A binder at this site on the tail assembly chaperone from Victivallis has two kinds of surface to satisfy. One is the edge of a β-strand, whose backbone needs hydrogen-bond partners. The other is a neighbouring helix, where glycine, alanine and valine lie among acidic residues, so that nonpolar contact has to be made close to charge.

The target sequence is: MAEKNIILSIGGTDFNFAVDTASYNKYVNEIKPDDKVSPSIRFARRSLTDEKQRAALDDLCDQGLAVDVAGALVEAFRPAVEIEVKNLPSGSKH

The starting binder, a nanobody, is: QVQLQESGGGLVQPGGSLRLSCAASGRTSSRDAMSWFRQAPGKEREFVAVAFWSGIPNFYADSVQGRFTVSRDDAKNTVYLQMNSLKPEDTAVYYCAILARESDVRYKLYWGQGTQVTVSA

In silico complex, binder last:
């Protein structure tokens, strides 16, 4: 399946996330040179699987870590997306 | 265990430049986000810039966009922050951070100790 469970350990807390291809694609499409933080906050919030951690996640975002959190989720998910693309017999793979 | 050491801070005049370095030891993978934050006296720590391994474009805080450039040299386990056109409001302790990959599904945030940048006449 194209869903991946990811754990980010920040400040002694394990934050639990789940990312799928649709959520990943939405984030990548929303990032713009002048709009980076808001899409990162939305991505992190919708990916969080433990509702009890929402206030703590919001605190991280207020501290400026939203982009780092979103980036880690992208980087952890991306190998699964790349694996799916590599399974296609295409001369355009890069 | 990842350990981060910042360097390159100092005193500089407005309009000047500095290059900060952050050396990471104990990394087991370069598949991570390396970032810079800063904290001025009496203010909360704020995001400055982030560089990704995956080719996602680097991101910058609005206050530094066009003036600062983040880069990484994974062979040297180092992230850099080139700071140009420095202003007094850039005065802060600059911290390196890494969300380091521990496994395919687990990342952990590590912080450096900080390096002081002072922009003053």
């Amino acid at each position: 399946m194209a869903e991946k469970n990811i754990i980010l350990s920040i400040g002694g807390t394990d934050f639990n996330f789940a990312v799928d291809t649709a959520s990943y694609n939405k984030y990548v499409n929303e990032i713009k040179p002048d709009d980076k933080v808001s899409p990162s906050i939305r991505f992190a919030r919708r990916s969080l699987t433990d509702e009890k951690q929402r206030a703590a996640l919001d605190d991280l975002c207020d501290q400026g870590l939203a982009v780092d959190v979103a980036g880690a989720l992208v980087e952890a998910f991306r190998p699964a997306v790349e694996i799916e693309v590599k399974n296609l017999p295409s001369g355009s793979k890069h | 265990q990842v350990q981060l050491q910042e360097s390159g801070g100092g005193l500089v005049q407005p309009g000047g430049s500095l290059r900060l370095s952050c050396a990471a030891s104990g990394r087991t993978s370069s598949r991570d986000a390396m970032s810079w934050f800063r904290q001025a006296p009496g203010k909360e720590r704020e995001f400055v810039a982030v560089a990704f391994w995956s080719g996602i474009p680097n991101f910058y805080a609005d206050s530094v966009q066009g003036r600062f450039t983040v880069s990484r040299d994974d062979a040297k386990n180092t992230v850099y922050l080139q700071m140009n056109s420095l202003k007094p409001e850039d005065t802060a302790v600059y911290y390196c951070a890494i969300l380091a990959r521990e496994s395919d599904v687990r990342y952990k945030l590590y912080w450096g100790q900080g390096t002081q940048v002072t922009v003053s006449a």

Residues are numbered sequentially along each chain, without an antibody numbering scheme. All structures and binding effects described here are predictions, and none has been measured. Each mutant is built on and compared with the best design so far, called the template.

In the starting design, the binder's CDR3 pairs backbone to backbone with the target's Ile7 and Ser9. CDR1, CDR2 and several framework residues cover the helical surface around the target's Asp68 to Glu75.

The first mutant is D32Y/W53N. The binder's Asp32, in CDR1, only grazes the target's Glu75, while Trp53, in CDR2, lies against that glutamate and hydrogen-bonds to it. The mutant is inferior by the score. Tyr32 gains contact and a backbone hydrogen bond with Glu75, but Asn53 has no stable partner. Losing the broad indole ring may outweigh the gain, although the substitutions are not tested separately.

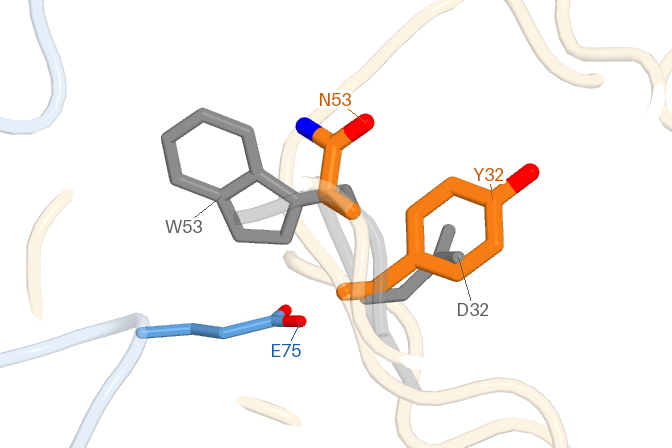
W53N and D32Y beside the target's Glu75, with old side chains in gray, new ones in orange and target residues in blue. These views use one predicted model apiece and draw its polar contacts as dashes; only those that persist from model to model count as bonds in the text.

A33I/V50N replaces two small binder residues: Ala33 in CDR1, which brushes the target's Glu75, and Val50 in CDR2, which brushes Val67 and Asp68. By the score this mutant is superior, and it becomes the template. Ile33 rests on the target's Asp68, Gly71 and Ala72, and Asn50 hydrogen-bonds to Asp68, though Trp53 loses its bond to Glu75. Glycine and alanine leave room on a helix surface, which isoleucine plausibly fills.

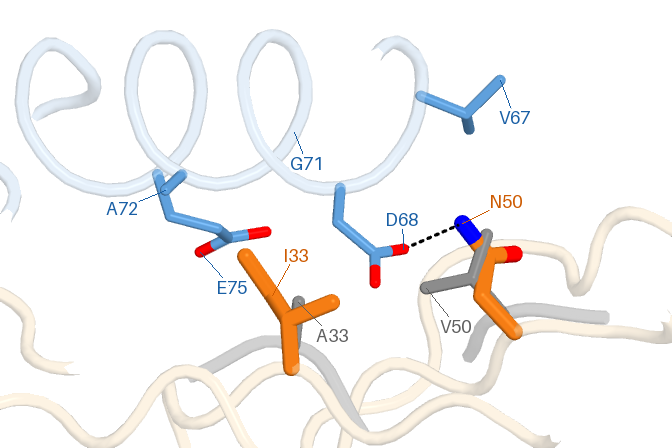
A33I and V50N with the target's Val67, Asp68, Gly71, Ala72 and Glu75.

D104F puts an aromatic ring in CDR3, where Asp104 now makes only marginal contact with the target's Lys4 and Ala76. The score finds it far inferior. Phe104 merely skims Ala76, and the contacts do not account for so large a drop. An exposed ring or an altered loop shape could be responsible.

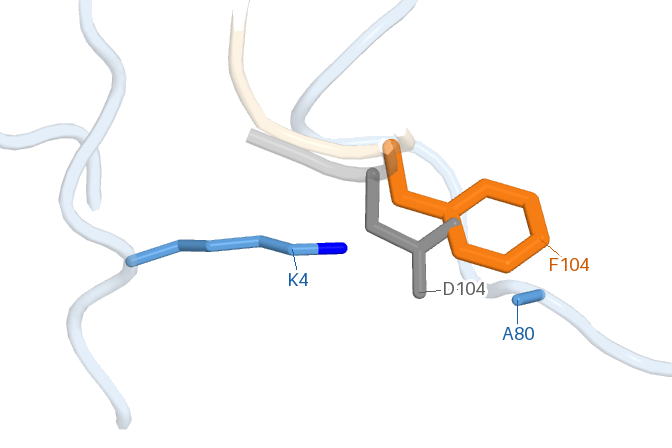
D104F with the target's Lys4 and Ala80.

In S54T/P57F/V105T, the binder's Ser54 and Pro57 in CDR2 start with no lasting target contact, while Val105 in CDR3 touches the target's Lys4 and pairs with the Ile7 backbone. This mutant is superior by the score, and all three substitutions are carried forward. Thr105 keeps the valine's contacts, and Thr54 and Phe57 make none. Nearby, the binder's Phe52 gains contact with the target's Gly71, and Asn58 gains a backbone hydrogen bond to Lys36. CDR2 may be seated better, but no single substitution can be credited.

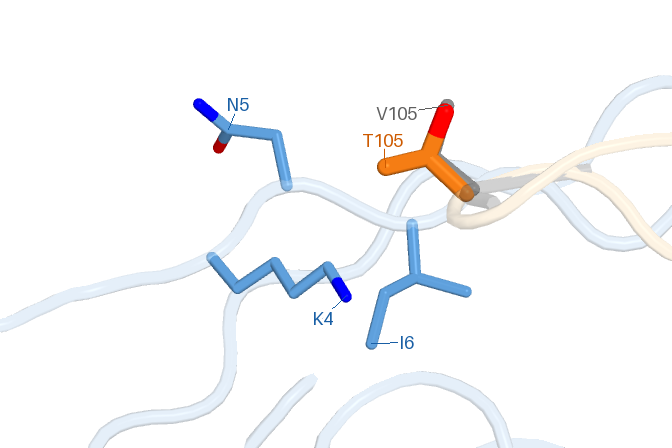
V105T beside the target's Lys4, Asn5 and Ile6.

I33F/W53Y/T105L alters all three CDRs. In the template, Ile33 covers the target's Asp68, Gly71 and Ala72, Trp53 touches Val74, and Thr105 meets Lys4 and the Ile7 backbone. The result is far inferior by the score. Leu105 adds contact with the target's Ile6 and Ala76, but Phe33 and Tyr53 hardly reach the helix. The binder's Arg31 also loses its hydrogen bonds to the backbone of the target's Glu75 and Arg78, suggesting that CDR1 has been displaced.

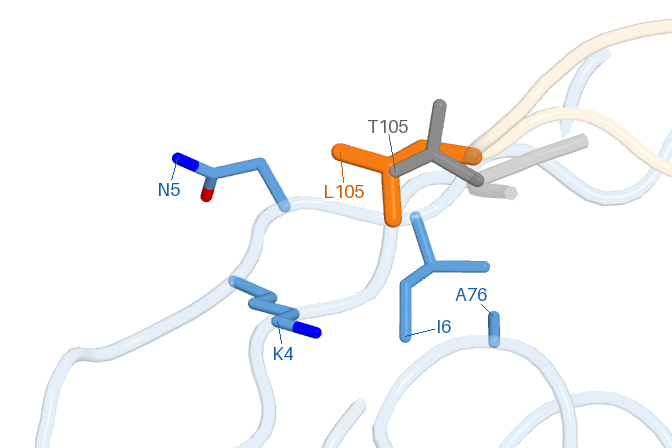
T105L with the target's Lys4, Asn5, Ile6 and Ala76.

L99N exchanges a CDR3 leucine that leans on the target's Asp68 for a polar residue of similar size. By the score, the mutant is far inferior. Asn99 only brushes Asp68 and Ala72, and the binder's Ile33 and Asn50 both lose their hold on Asp68, although a few contacts form elsewhere. The leucine probably provides nonpolar filling that also supports its neighbours.

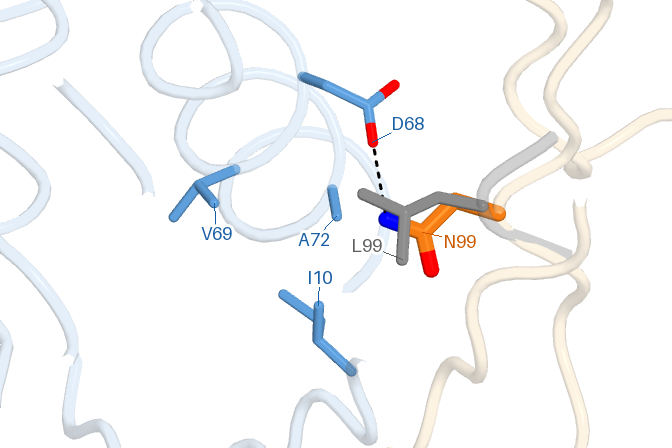
L99N among the target's Ile10, Asp68, Val69 and Ala72.

S35N/Y107W/L109F enlarges three interface residues. Ser35 in CDR1 hydrogen-bonds to the target's Asp68. In CDR3, Tyr107 pairs with the backbone of the target's Ile7 and Ser9 and touches Leu8, Ala72 and Ala76, while Leu109 pairs with Ser9 and touches Ile10 and Leu65. The score places the mutant far below the template. All these contacts persist and Trp107 adds Glu75, but the binder's Arg31 loses its contacts with Glu75 and its bond to Arg78. The extra bulk may shift the binder on the helix.

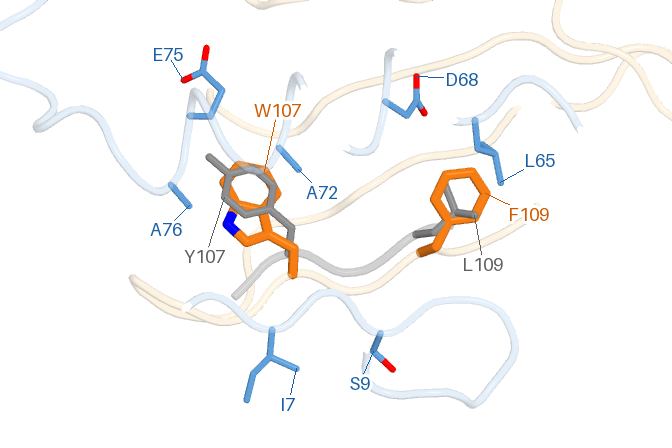
Y107W and L109F with the target's Ile7, Ser9, Leu65, Asp68, Ala72, Glu75 and Ala76.

Y107F removes only the hydroxyl from the binder's Tyr107, whose ring lies against the target's Leu8, Ala72 and Ala76. This too is inferior by the score. Phe107 retains those contacts and the strand pairing, and also reaches Glu75. Elsewhere, several contacts form, while the binder's Arg31 loses its bond to the target's Arg78. The hydroxyl has no identified partner on the target, so the preference for tyrosine is not clearly explained.

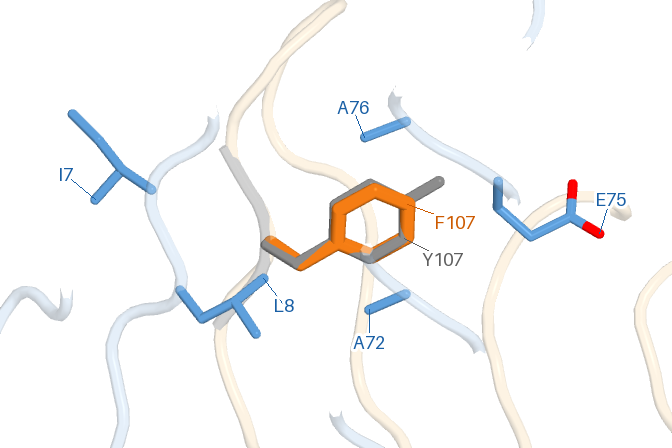
Y107F with the target's Ile7, Leu8, Ala72, Glu75 and Ala76.

I33R brings a positive charge to the binder position that covers the target's Asp68, Gly71 and Ala72. The mutant proves far inferior by the score. Arg33 touches only Gly71 and forms no salt bridge with either nearby acid, and the binder's Arg31 loses its bonds to the target's Glu75 and Arg78. Taken with the Phe33 mutant, this suggests that the patch suits a compact aliphatic side chain.

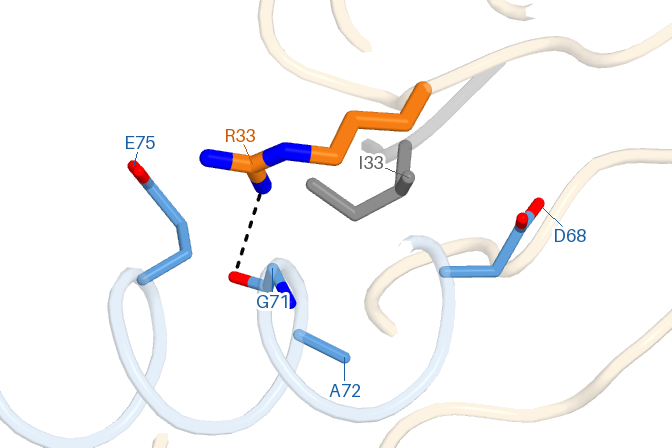
I33R with the target's Asp68, Gly71, Ala72 and Glu75.

F59Y adds a hydroxyl to a CDR2 ring that contacts the target's Lys36 and Val67. The mutant is about level with the template by the score and is not adopted. Tyr59 keeps both contacts and adds the target's Val37, so the position appears to have room for a hydroxyl without benefiting from it.

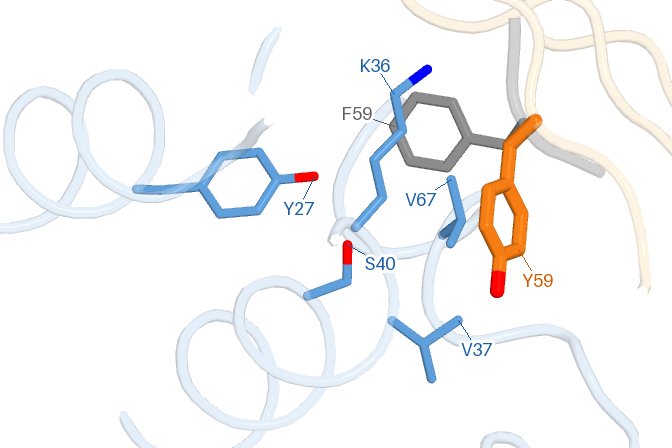
F59Y with the target's Tyr27, Lys36, Val37, Ser40 and Val67.

F59L/T105D/R106K changes the same phenylalanine and two CDR3 residues. Thr105 touches the target's Lys4 and pairs with Ile7, and Arg106 lies on Ile7 and forms a salt bridge with Asp14. By the score, the combination is inferior. Leu59 and Lys106 keep their predecessors' partners, whereas Asp105 keeps the backbone pairing but loses Lys4, despite their opposite charges. That loss, or a thinner contact from Leu59, may contribute.

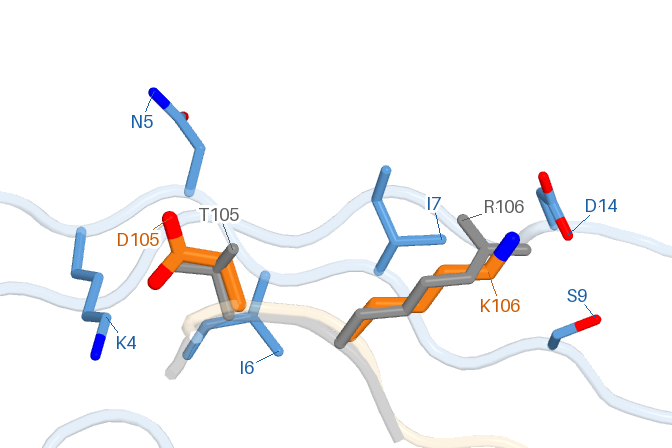
T105D and R106K with the target's Lys4, Asn5, Ile6, Ile7, Ser9 and Asp14.

N50Y/F52L moves aromatic bulk within CDR2. Asn50 touches the target's Val67 and hydrogen-bonds to Asp68, and Phe52 covers Gly71 and Val74. The mutant is inferior to the template by the score. Tyr50 contacts Val67 and Asp68 without the hydrogen bond, and Leu52 only skims Glu75. A flat ring can lie close over a helix glycine, so losing Phe52 is a plausible cause, though it is not isolated.

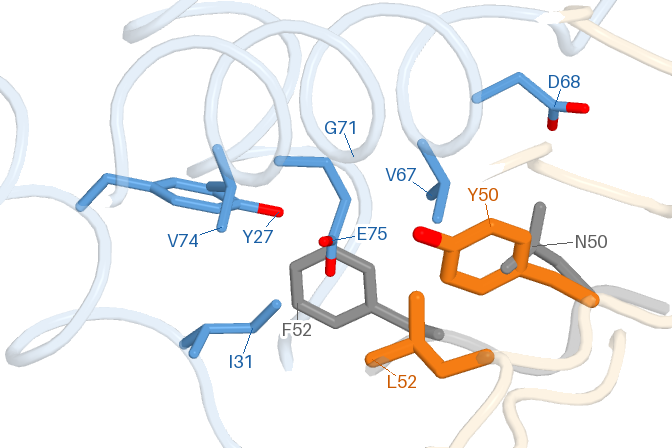
N50Y and F52L with the target's Tyr27, Ile31, Val67, Asp68, Gly71, Val74 and Glu75.

L99A shortens the CDR3 leucine next to the target's Asp68 to a methyl group. The score again gives a far inferior result. Ala99 no longer reaches Asp68 and makes only faint contact with Ala72. Since asparagine fares similarly, the position seems to need both the size and the nonpolar character of leucine.

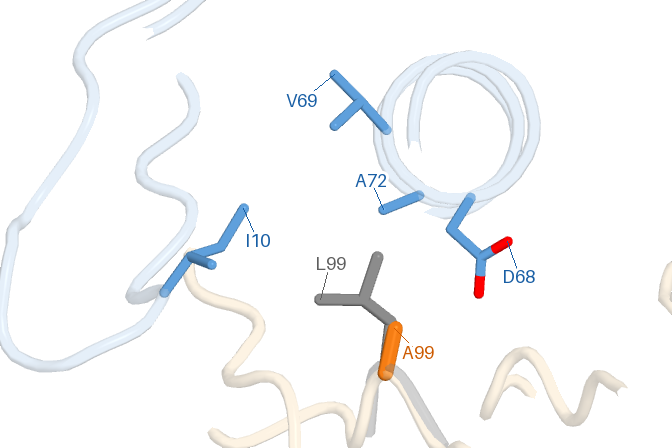
L99A among the target's Ile10, Asp68, Val69 and Ala72.

R31E/D104E reverses one charge and extends another. Arg31 in CDR1 hydrogen-bonds to the backbone of the target's Glu75 and Arg78 and forms a salt bridge with Glu75, though it sits near the like charge of Arg78. Asp104 is only loosely in touch with the target's Lys4 and Ala76. This mutant is far inferior by the score. Glu104 gains a salt bridge with Lys4, but Glu31 has no persistent contact. A carboxylate cannot donate hydrogen bonds to the carbonyls at the end of a helix, which probably explains part of the drop.

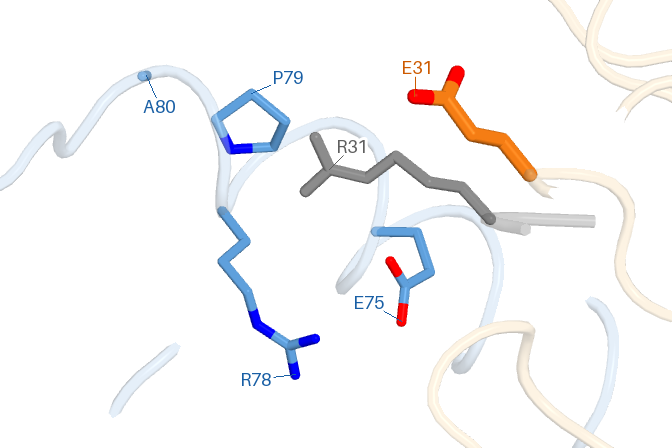
R31E with the target's Glu75, Arg78, Pro79 and Ala80.

R106F replaces the CDR3 arginine that lies on the target's Ile7 and pairs its charge with Asp14. The score shows essentially no change, and the template stays. Phe106 gives up the salt bridge and rests on Ile7 and Ser9. Either the bridge contributes little, as is common at a protein surface, or the new contacts compensate for it.

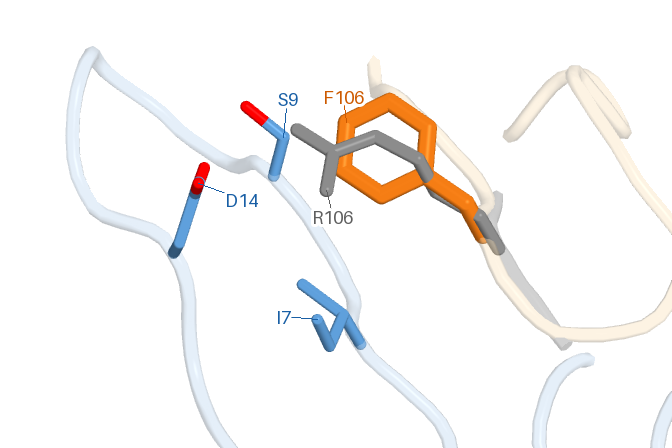
R106F with the target's Ile7, Ser9 and Asp14.

N50V restores the starting residue in place of the asparagine that touches the target's Val67 and hydrogen-bonds to Asp68. The mutant is superior by the score and becomes the template. Val50 keeps only the Val67 contact. The binder's Ile33 and Trp53 gain interactions with the target's Glu75, and Phe37 with Asp68, while Asn58 and Phe59 each lose one. Valine may suit this spot because it carries no amide to strip of water. The result also suggests that the earlier gain from A33I/V50N comes from the isoleucine.

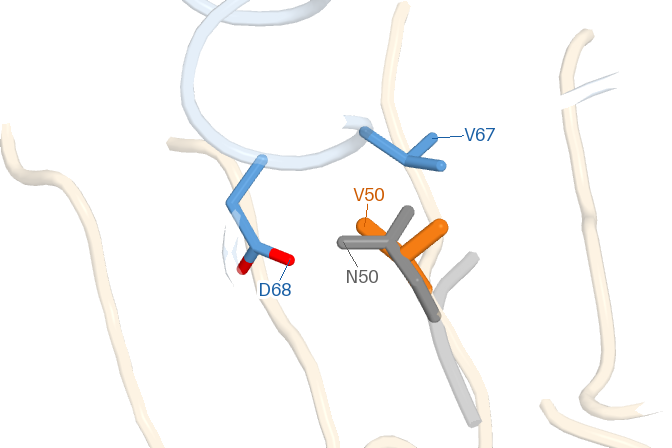
N50V with the target's Val67 and Asp68.

Y107L removes the CDR3 ring that now spans the target's Leu8, Ala72, Glu75 and Ala76. By the score it is inferior. Leu107 preserves the strand pairing and touches Leu8 and Ala72, but loses Glu75 and Ala76. Shorter reach may explain this case, although the phenylalanine result shows that reach alone is not enough.

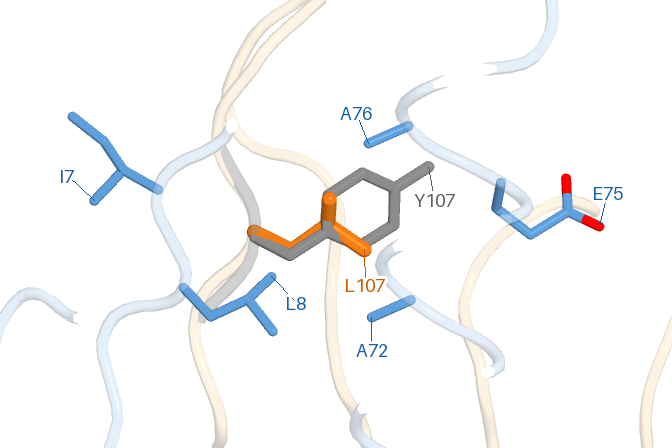
Y107L with the target's Ile7, Leu8, Ala72, Glu75 and Ala76.

The best design overall is the N50V mutant, which differs from the start by A33I/S54T/P57F/V105T. It is far superior to the start by the score, and its interface is predicted with confidence.

Its sequence is: QVQLQESGGGLVQPGGSLRLSCAASGRTSSRDIMSWFRQAPGKEREFVAVAFWTGIFNFYADSVQGRFTVSRDDAKNTVYLQMNSLKPEDTAVYYCAILARESDTRYKLYWGQGTQVTVSA

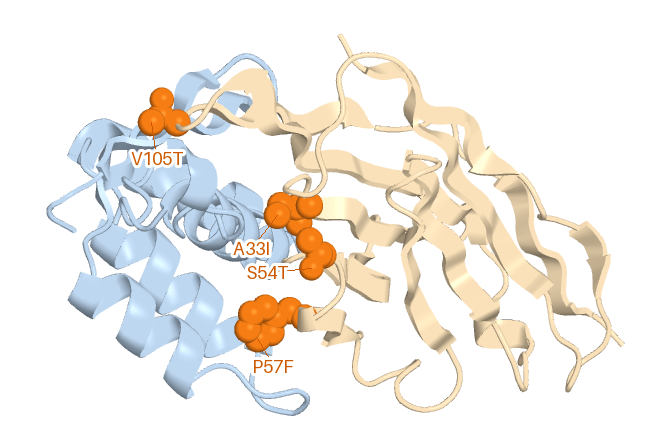
The final complex, with the target in pale blue, the binder in pale orange and the side chains that differ from the start as orange spheres.

For this target, the predictions favor a binder that pairs with the strand edge and fits closely over the helix. Binder positions 105, 107 and 109 supply the backbone hydrogen bonds to the target's Ile7 and Ser9, and tyrosine is preferred at 107, where it links strand and helix. Over the target's Val67 to Ala72, the favored binder residues are aliphatic: Ile33, Val50 and Leu99. The best design also keeps Arg31 at the end of the helix, Ser35 bonded to the target's Asp68, and Phe52 and Trp53 against its Val74, although these are varied only in combinations. Binder position 59 tolerates tyrosine, and 106 tolerates phenylalanine.

The predictions disfavor a bulky or positively charged residue at binder position 33, a small or polar one at 99, phenylalanine at 104, and enlargement of 35, 107 and 109 together. Several inferior mutants also weaken the hold of the binder's Arg31, which makes it a contact worth preserving. An added hydrogen bond or salt bridge does not by itself raise predicted affinity at this site, where a close nonpolar fit appears to be the better guide.